Interviewer: What is the target?

Designer: Thioredoxin from Ligilactobacillus, one of a family of small redox proteins.

Interviewer: And the site?

Designer: It spans a strand, nearby loops and parts of several helices. The structures and binding outcomes we discuss are model predictions, not measurements.

Interviewer: The target sequence is: MAVNLTAKNFETETQDGLVMVDFWADWCQPCKMLNPILEQLEDEFGNQIKFAKVDVEKQMELAEKFGIQNIPAQILFIDGQAKEKVTGYKPKAQFEKYLTKKIADYQAED

The starting antibody Fv is: VH: QVQLQQSGAELVKPGASVKLSCKASGYDFTLYAMYWVKQRPGQGLEWIGEIFPESGFTNFNEKFKSKATLTVDKSSSTAYMQLSSLTSEDSAVYYCTRDDIPDYWGQGTLVTVSA VL: DIQMTQSPASLSVSVGETVTITCRASENIYNELAWYQQKQGKSPQLLVYAASKLADGVPSRFSGSGSGTQYSLKINSLQSEDFGSYYCQHAFTLPYTFGGGTKLEIK

The two are predicted to dock like this:
């Protein structure tokens, strides 16, 4: 289950390791279409990557802090730092290749 | 201020290759994807593909997959597009753009393929 | 690939008139649609994203609308600086195709 982020828990939940943060809203149909993909990715990678979510309607300050004006958007955090933003609807295969590479890179450098 | 500074115009012969550059400044180069766009007179705009500088991951319009190669140099914050096996159909202005909000565009590079 | 059919291809109008440009997608793009303006000799510039949201600094006389497969850009009370070319682009599934463009000429 992806962690719900708020202004209060954001730093604690993202400060260590690989954290993939999904920025979403109820009115965003492509966000809803991504949900099953993100759940499958969590099943596949959840032991190596933390999955988290930000409801941009409830957490407008977090969305503004990271320049999120168009959703869906995901940011990969590595040890508390925003490293790469992905915007728009992307297929599962792109996320799989991307996350596999980042896990390998993180293990080699960390 | 954010800038995408593209390399100068190219005049090349059919069958050759050309490598275009797009140097980014004023933002975190590795955080955002870079798109490339082709514009021929009378043909409008065509999306070529994208590169994610942190990972090096790319996606292409299938039309351009065998024509264009996208790379980055993270240390110089520069994206590159190599166009191979040039024909007259490749004569165009090529833009790099960071496609997010706000958008930023390079000034364009004119490539002319002259038989 | 999702095809974007943009109309009209060109339009000649007077300052102060209202203009509507349309863009039809070959399948649902779920409001993942942008409008760009390109003035002669310049790079494109974003006007509208997410079908209806104005980019920062874009005058309120511009508006985007639509859903599903049908989208429109409207320019109320046209100004002389609005001439140029306009393009729609979807941002749903790869590749992110553009419409064929609309050249707006001030009569």
């Amino acid at each position: 289950m992806a962690v719900n982020l708020t202004a209060k828990n954001f730093e604690t939940e993202t400060q260590d390791g690989l954290v993939m943060v999904d920025f979403w809203a109820d009115w965003c149909q492509p966000c809803k279409m991504l949900n099953p993909i993100l759940e499958q990715l969590e099943d596949e990678f959840g032991n190596q990557i933390k999955f988290a979510k930000v409801d941009v309607e409830k957490q407008m300050e977090l969305a503004e802090k990271f320049g999120i004006q168009n959703i869906p958007a995901q940011i990969l955090f590595i040890d508390g730092q925003a490293k790469e933003k992905v915007t728009g609807y992307k297929p599962k295969a792109q996320f799989e290749k991307y996350l596999t590479k980042k896990i390998a890179d993180y293990q080699a450098e960390d | 201020q954010v800038q995408l500074q593209q390399s100068g115009a190219e005049l090349v012969k059919p069958g050759a290759s050309v490598k275009l550059s797009c140097k980014a400044s004023g933002y975190d180069f590795t955080l955002y994807a870079m798109y490339w766009v082709k514009q021929r007179p009378g043909q409008g705009l065509e999306w070529i593909g994208e590169i994610f500088p942190e990972s090096g991951f790319t996606n292409f319009n299938e039309k351009f997959k065998s024509k264009a190669t996208l790379t980055v140099d993270k240390s110089s914050s520069t994206a590159y597009m190599q166009l191979s096996s040039l024909t007259s159909e490749d004569s165009a202005v090529y833009y790099c753009t960071r496609d997010d909000i706000p958008d930023y565009w390079g000034q364009g590079t004119l490539v002319t393929v002259s038989a | 690939d999702i095809q974007m059919t943009q109309s009209p291809a060109s339009l000649s109008v007077s300052v102060g008139e209202t203009v509507t440009i349309t863009c039809r997608a070959s399948e649902n793009i779920y409001n993942e649609l942008a409008w760009y303006q390109q003035k002669q000799g310049k790079s494109p510039q974003l006007l509208v994203y997410a079908a209806s949201k104005l980019a920062d600094g874009v005058p309120s006389r511009f508006s985007g609308s639509g859903s599903g497969t049908q989208y429109s850009l409207k320019i109320n009370s046209l100004q002389s600086e609005d001439f140029g070319s306009y393009y729609c682009q979807h941002a749903f599934t790869l590749p992110y195709t553009f419409g064929g463009g609309t050249k707006l000429e001030i009569k």

How do they meet?

Designer: Numbering runs sequentially along each chain, and residues without a VH or VL label are the target's. VH loops lie against the strand from Ala82 to Val86 and the helix bearing Lys97. VH Glu50, Glu54 and Asp100 form salt bridges with Lys90, Lys102 and Lys85, respectively. VL aromatics cover Pro30, Met33 and Tyr89. This is our first reference, and each candidate is built on and compared with the best so far.

Interviewer: Is VH S55T + VL T93V harmful or helpful to the complex?

Designer: Very harmful, the model predicts. VH Ser55 in CDR-H2 grazes Glu84, Tyr98 and Lys101, while VL Thr93 in CDR-L3 rests on Tyr89. Both replacements are small, yet the candidate cannot be placed reliably, so contacts offer no explanation.

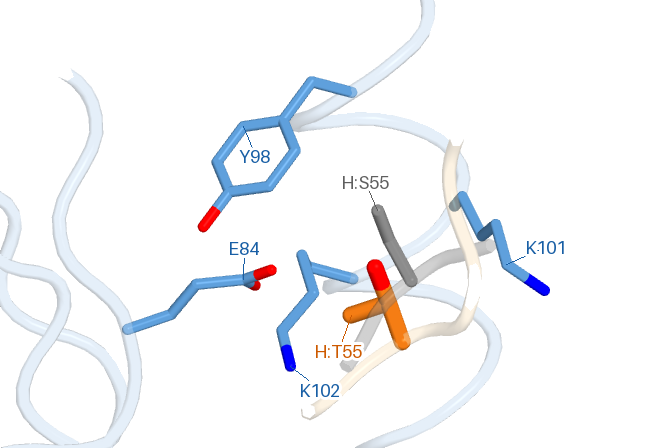
VH S55T near Glu84, Tyr98, Lys101 and Lys102, with the old side chain gray, the new one orange and target residues blue. These views use one predicted model apiece and draw its polar contacts as dashes; the discussion ignores those that don't recur across predictions.

Interviewer: What happens to affinity with VH F52L + E54G + F57N and VL Y49R?

Designer: Predicted affinity falls. In CDR-H2, VH Leu52 trades Glu84 and Val86 for Tyr98, VH Gly54 forfeits the Lys102 salt bridge, and VH Asn57 only skims the helix. Framework VL Arg49 adds hydrogen bonds to Gln69 and Asn70, apparently too little to compensate.

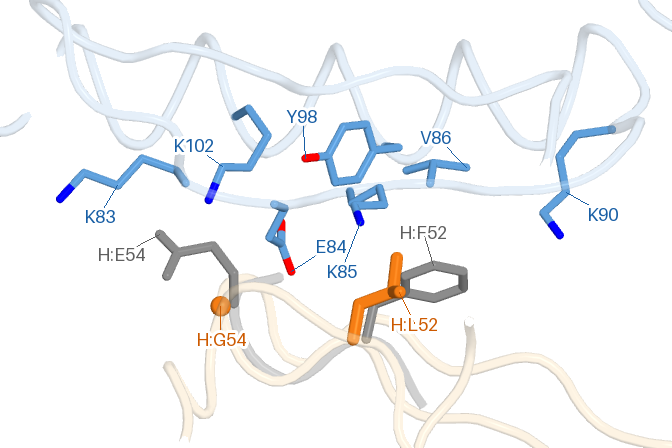
VH F52L + E54G with Glu84, Val86, Tyr98 and Lys102.

Interviewer: What's the likely effect of VH F52M + E54D?

Designer: Likely a gain in predicted binding. VH Met52 lies against Val86 and Tyr98, where phenylalanine met Glu84 and Val86, so its flexibility may help it span strand and helix. VH Asp54 keeps the Lys102 salt bridge despite sitting near the negative Glu84, and VH Ser55 gains a backbone hydrogen bond to Lys101. The pair enters the reference together.

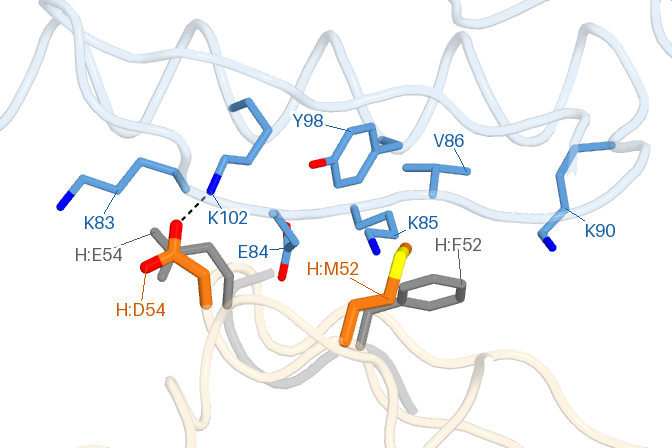
VH F52M + E54D beside Glu84, Val86, Tyr98 and Lys102.

Interviewer: Does VH Y32S + VL Y30V improve affinity?

Designer: No, predicted affinity drops sharply, and no dependable complex emerges. VH Tyr32 in CDR-H1 only brushes Lys85, but VL Tyr30 in CDR-L1 covers Gln29, Pro30 and Met33. Rings stack well on proline and methionine, and valine may be too short to do that job.

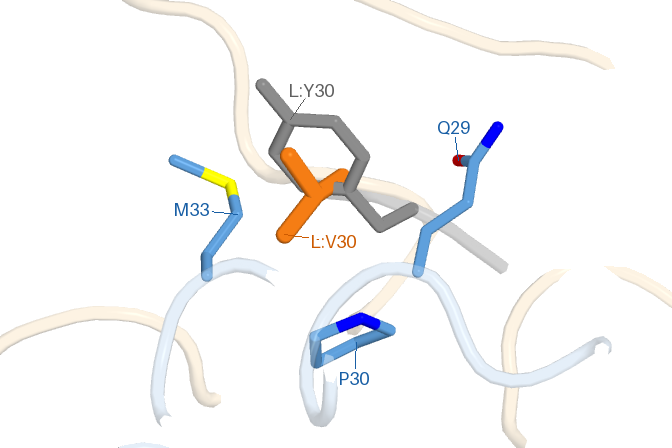
VL Y30V with Gln29, Pro30 and Met33.

Interviewer: Does VH P53L + VL F92T help or harm?

Designer: It harms predicted binding. VH Leu53 makes a backbone hydrogen bond to Glu84, which proline hardly reached. However, VL Phe92 lay against Met33 and Tyr89, and threonine keeps just a faint touch on Tyr89. Uncovering that hydrophobic patch is a plausible cost.

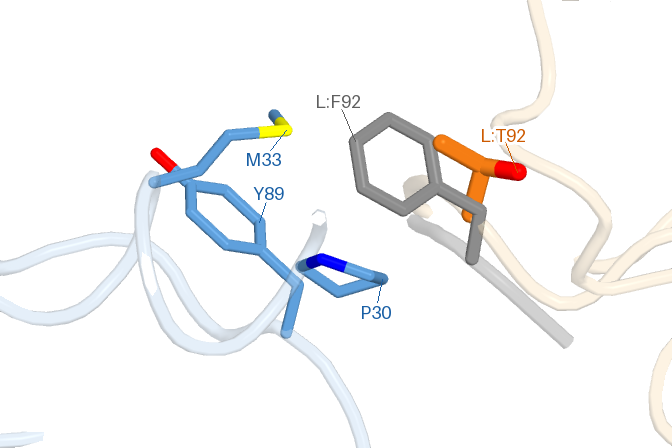
VL F92T beside Pro30, Met33 and Tyr89.

Interviewer: How does affinity respond to VH Y32F + P53A + S55A and VL F92L?

Designer: It is predicted to fall steeply. VH Phe32 stays marginal, and VH Ala53 gains a backbone bond to Glu84. VH Ala55 meets Tyr98 but loses serine's hydrogen bonds to Glu84 and Lys101. VL Leu92 leaves Met33 and Tyr89 for Pro30. Either loss could matter.

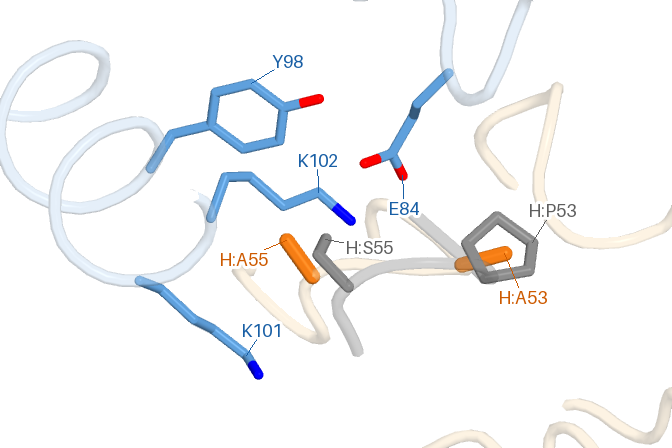
VH P53A + S55A near Glu84, Tyr98, Lys101 and Lys102.

Interviewer: What should we expect from VH F57I + I101Q and VL F92Y + T93S?

Designer: Likely a large loss in modelled binding. VH Ile57 keeps Lys97 and Tyr98 and adds Lys101. In CDR-H3, though, VH Gln101 gives up isoleucine's backbone bond to Gln69 and its packing on Asn70. VL Tyr92 shifts from Tyr89 toward Pro30, and VL Ser93 scarcely reaches Tyr89. Loosening both loop contacts may explain it.

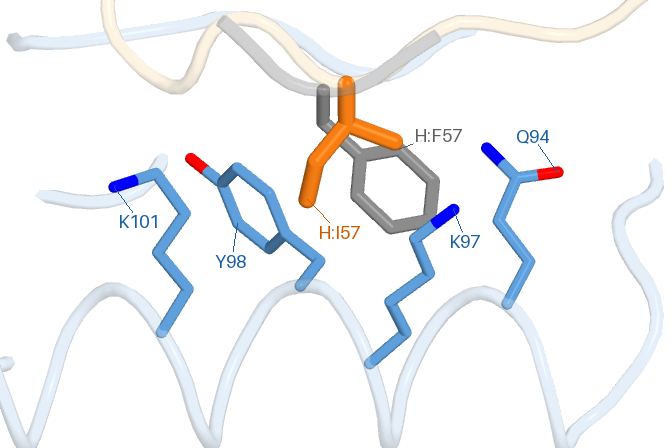
VH F57I with Gln94, Lys97, Tyr98 and Lys101.

Interviewer: Is VH L31F + VL E32Q a gain in affinity?

Designer: Yes, predicted affinity improves. VH Phe31 preserves leucine's backbone pairing with Lys85 and its contacts with Ala82 and Glu84, and extends to Ile75, Lys83 and Lys85. The larger ring probably buries more nonpolar surface. VL Gln32 drops a charge and still rests on Pro30. Both carry forward, with their separate contributions unknown.

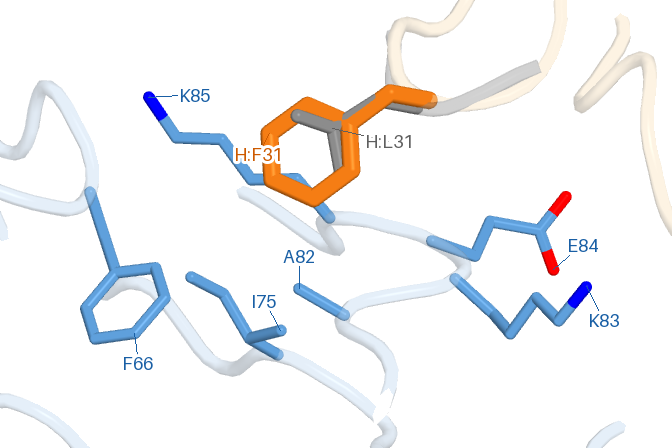
VH L31F among Phe66, Ile75 and Ala82 through Lys85.

Interviewer: Is VH M52F + S55Y helpful or harmful?

Designer: Harmful, by prediction. Restoring VH Phe52 loses that position's Tyr98 contact. VH Tyr55 reaches Tyr98 instead, but sacrifices serine's hydrogen bonds to Glu84. Extra bulk seems a poor substitute for them.

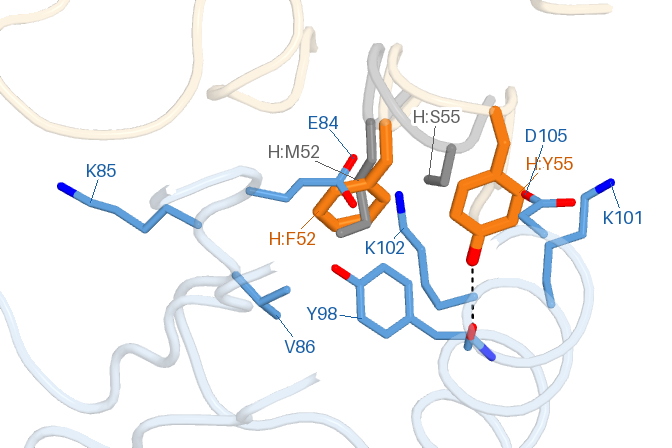
VH M52F + S55Y beside Glu84, Val86, Tyr98, Lys101 and Lys102.

Interviewer: Where does affinity go with VL Y30Q + T93I?

Designer: Far down, the model suggests, with no trustworthy arrangement to inspect. The replacements remove the ring over Pro30 and Met33 and enlarge the residue against Tyr89. Each position has now changed in two candidates that could not be placed, though never alone.

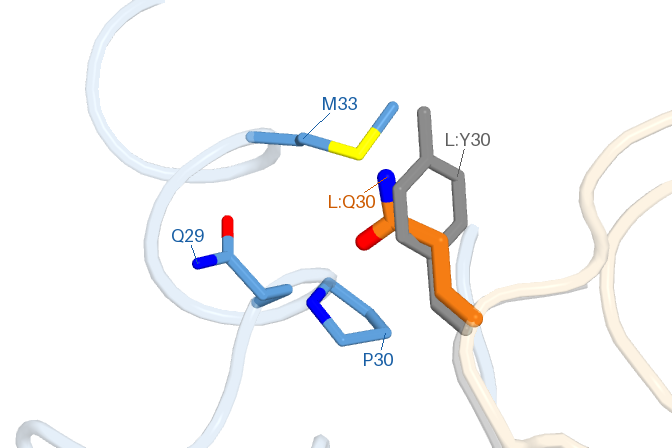
VL Y30Q laid onto the reference's pose, with Gln29, Pro30 and Met33.

Interviewer: What's the likely result of VH E50G + D54E?

Designer: Binding is predicted to weaken. VH Gly50 has no side chain to pair with Lys90. VH Glu54 retains the Lys102 salt bridge but loses its backbone bond to Glu84, and the Lys85 bridge passes from VH Asp100 to VH Asp99. Losing the Lys90 pairing is a reasonable suspect.

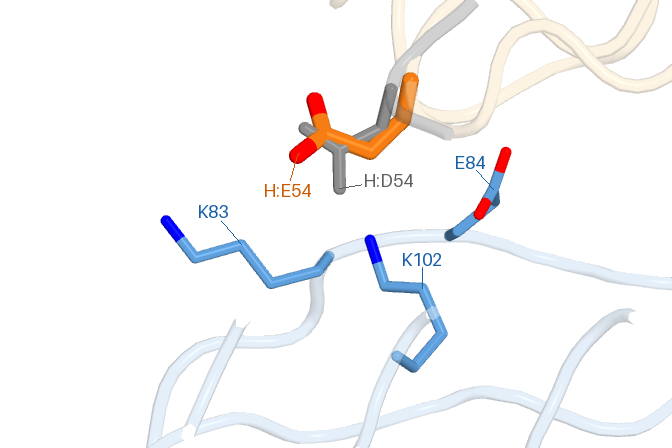
VH D54E with Lys83, Glu84 and Lys102.

Interviewer: Does VH M52Y + I101L raise affinity?

Designer: No, predicted affinity is about unchanged. VH Tyr52 keeps Glu84 and Val86 but not Tyr98. VH Leu101 still packs against Gln69, losing its backbone bond there and its Asn70 contact. New Thr87 contacts from VH Asp99 and Asp100 may balance that. The reference stays.

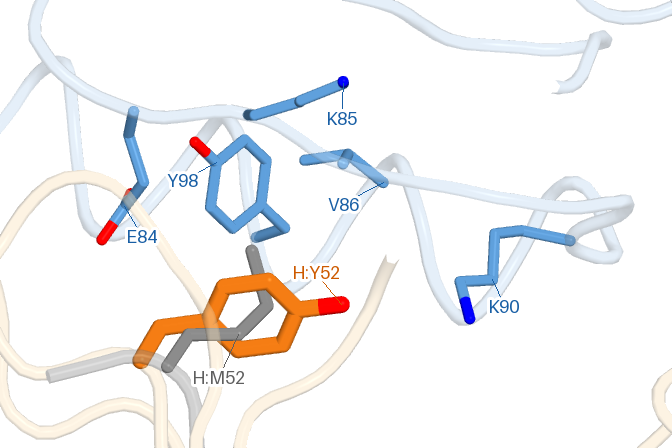
VH M52Y near Glu84, Val86, Lys90 and Tyr98.

Interviewer: Would VH M34I + F57V + P102L and VL L94E harm or help?

Designer: They are predicted to help. VL Leu94 hardly met Gln94, whereas glutamate hydrogen-bonds to it and forms a salt bridge with Lys90. VH Val57 adds Lys101 to its Lys97 and Tyr98 contacts, and VH Thr58 gains a backbone bond to Lys97. VH Ile34 and Leu102 make no lasting target contact. The gains apparently outweigh losses that include the bridge from VH Asp100 to Lys85. All four join the reference.

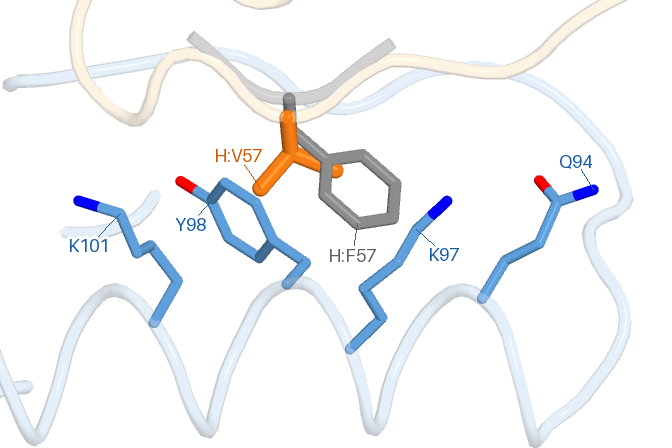
VH F57V beside Gln94, Lys97, Tyr98 and Lys101.

Interviewer: What happens to affinity with VH T30L + VL E94Y?

Designer: It holds steady in the prediction. VH Leu30, like threonine, just brushes Lys83 and Glu84. VL Tyr94 exchanges the Lys90 salt bridge for a hydrogen bond and packs against Gln94 instead of bonding to it. A negative charge therefore seems optional here. We keep the reference.

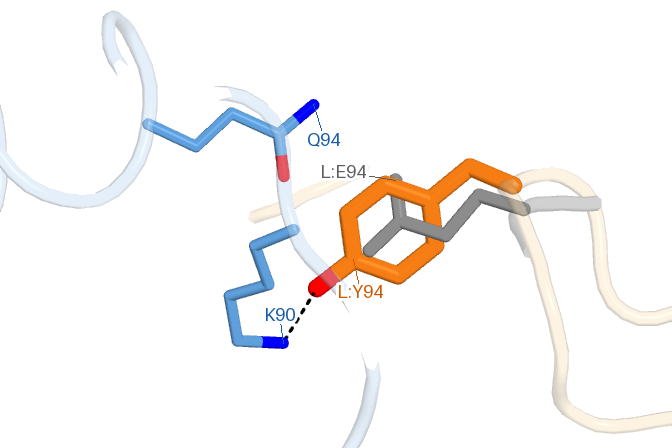
VL E94Y with Lys90 and Gln94.

Interviewer: And the likely effect of VH S55T + V57T?

Designer: Likely a loss in computed binding. VH Thr55 packs against the helix but lacks serine's backbone bonds to Glu84 and Lys101. VH Thr57 keeps only Lys101, letting go of Lys97 and Tyr98. A hydroxyl in place of a methyl may suit that nonpolar contact poorly.

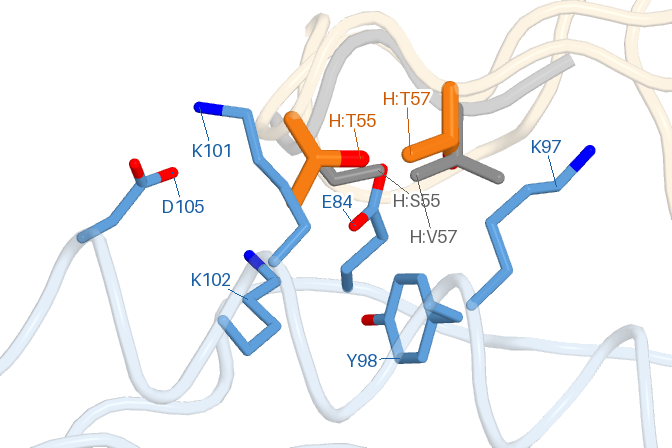
VH S55T + V57T near Glu84, Lys97, Tyr98 and Lys101.

Interviewer: Which design comes out best?

Designer: The one carrying VH L31F + M34I + F52M + E54D + F57V + P102L and VL E32Q + L94E. Its modelled interface is confident, and its predicted binding is far better than the start's.

Its sequence is: VH: QVQLQQSGAELVKPGASVKLSCKASGYDFTFYAIYWVKQRPGQGLEWIGEIMPDSGVTNFNEKFKSKATLTVDKSSSTAYMQLSSLTSEDSAVYYCTRDDILDYWGQGTLVTVSA VL: DIQMTQSPASLSVSVGETVTITCRASENIYNQLAWYQQKQGKSPQLLVYAASKLADGVPSRFSGSGSGTQYSLKINSLQSEDFGSYYCQHAFTEPYTFGGGTKLEIK

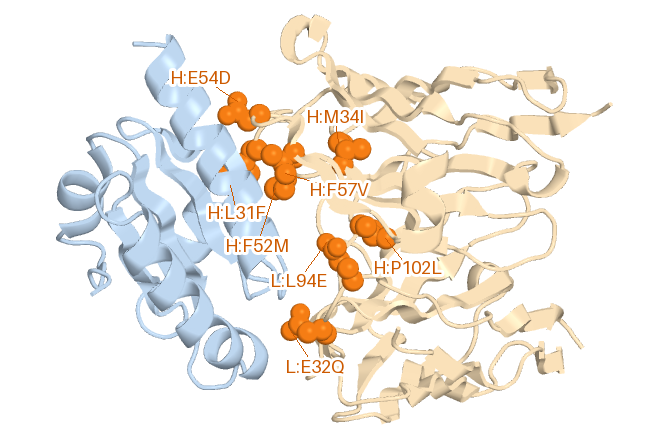
The whole final complex, with the target pale blue, the binder pale orange and side chains that differ from the start as orange spheres.

Interviewer: So what does this target want from a binder?

Designer: The predictions favor nonpolar packing surrounded by partners for its lysines. On VH, that means Phe31 against Ile75 and the strand, Met52 and Val57 against Tyr98, and a hydrophobic residue at 101 by Gln69. They favor acidic VH Glu50 and Asp54 facing Lys90 and Lys102, and small VH Ser55 bonding to Glu84 and Lys101. On VL, they favor Tyr30, Phe92 and Thr93 over Pro30, Met33 and Tyr89, with glutamate or tyrosine at 94 reaching Lys90.

They disfavor stripping away those acids, making VH position 57 polar, or replacing VH Ser55 or VL Tyr30, Phe92 or Thr93. Since every candidate combines replacements, these preferences remain inferences.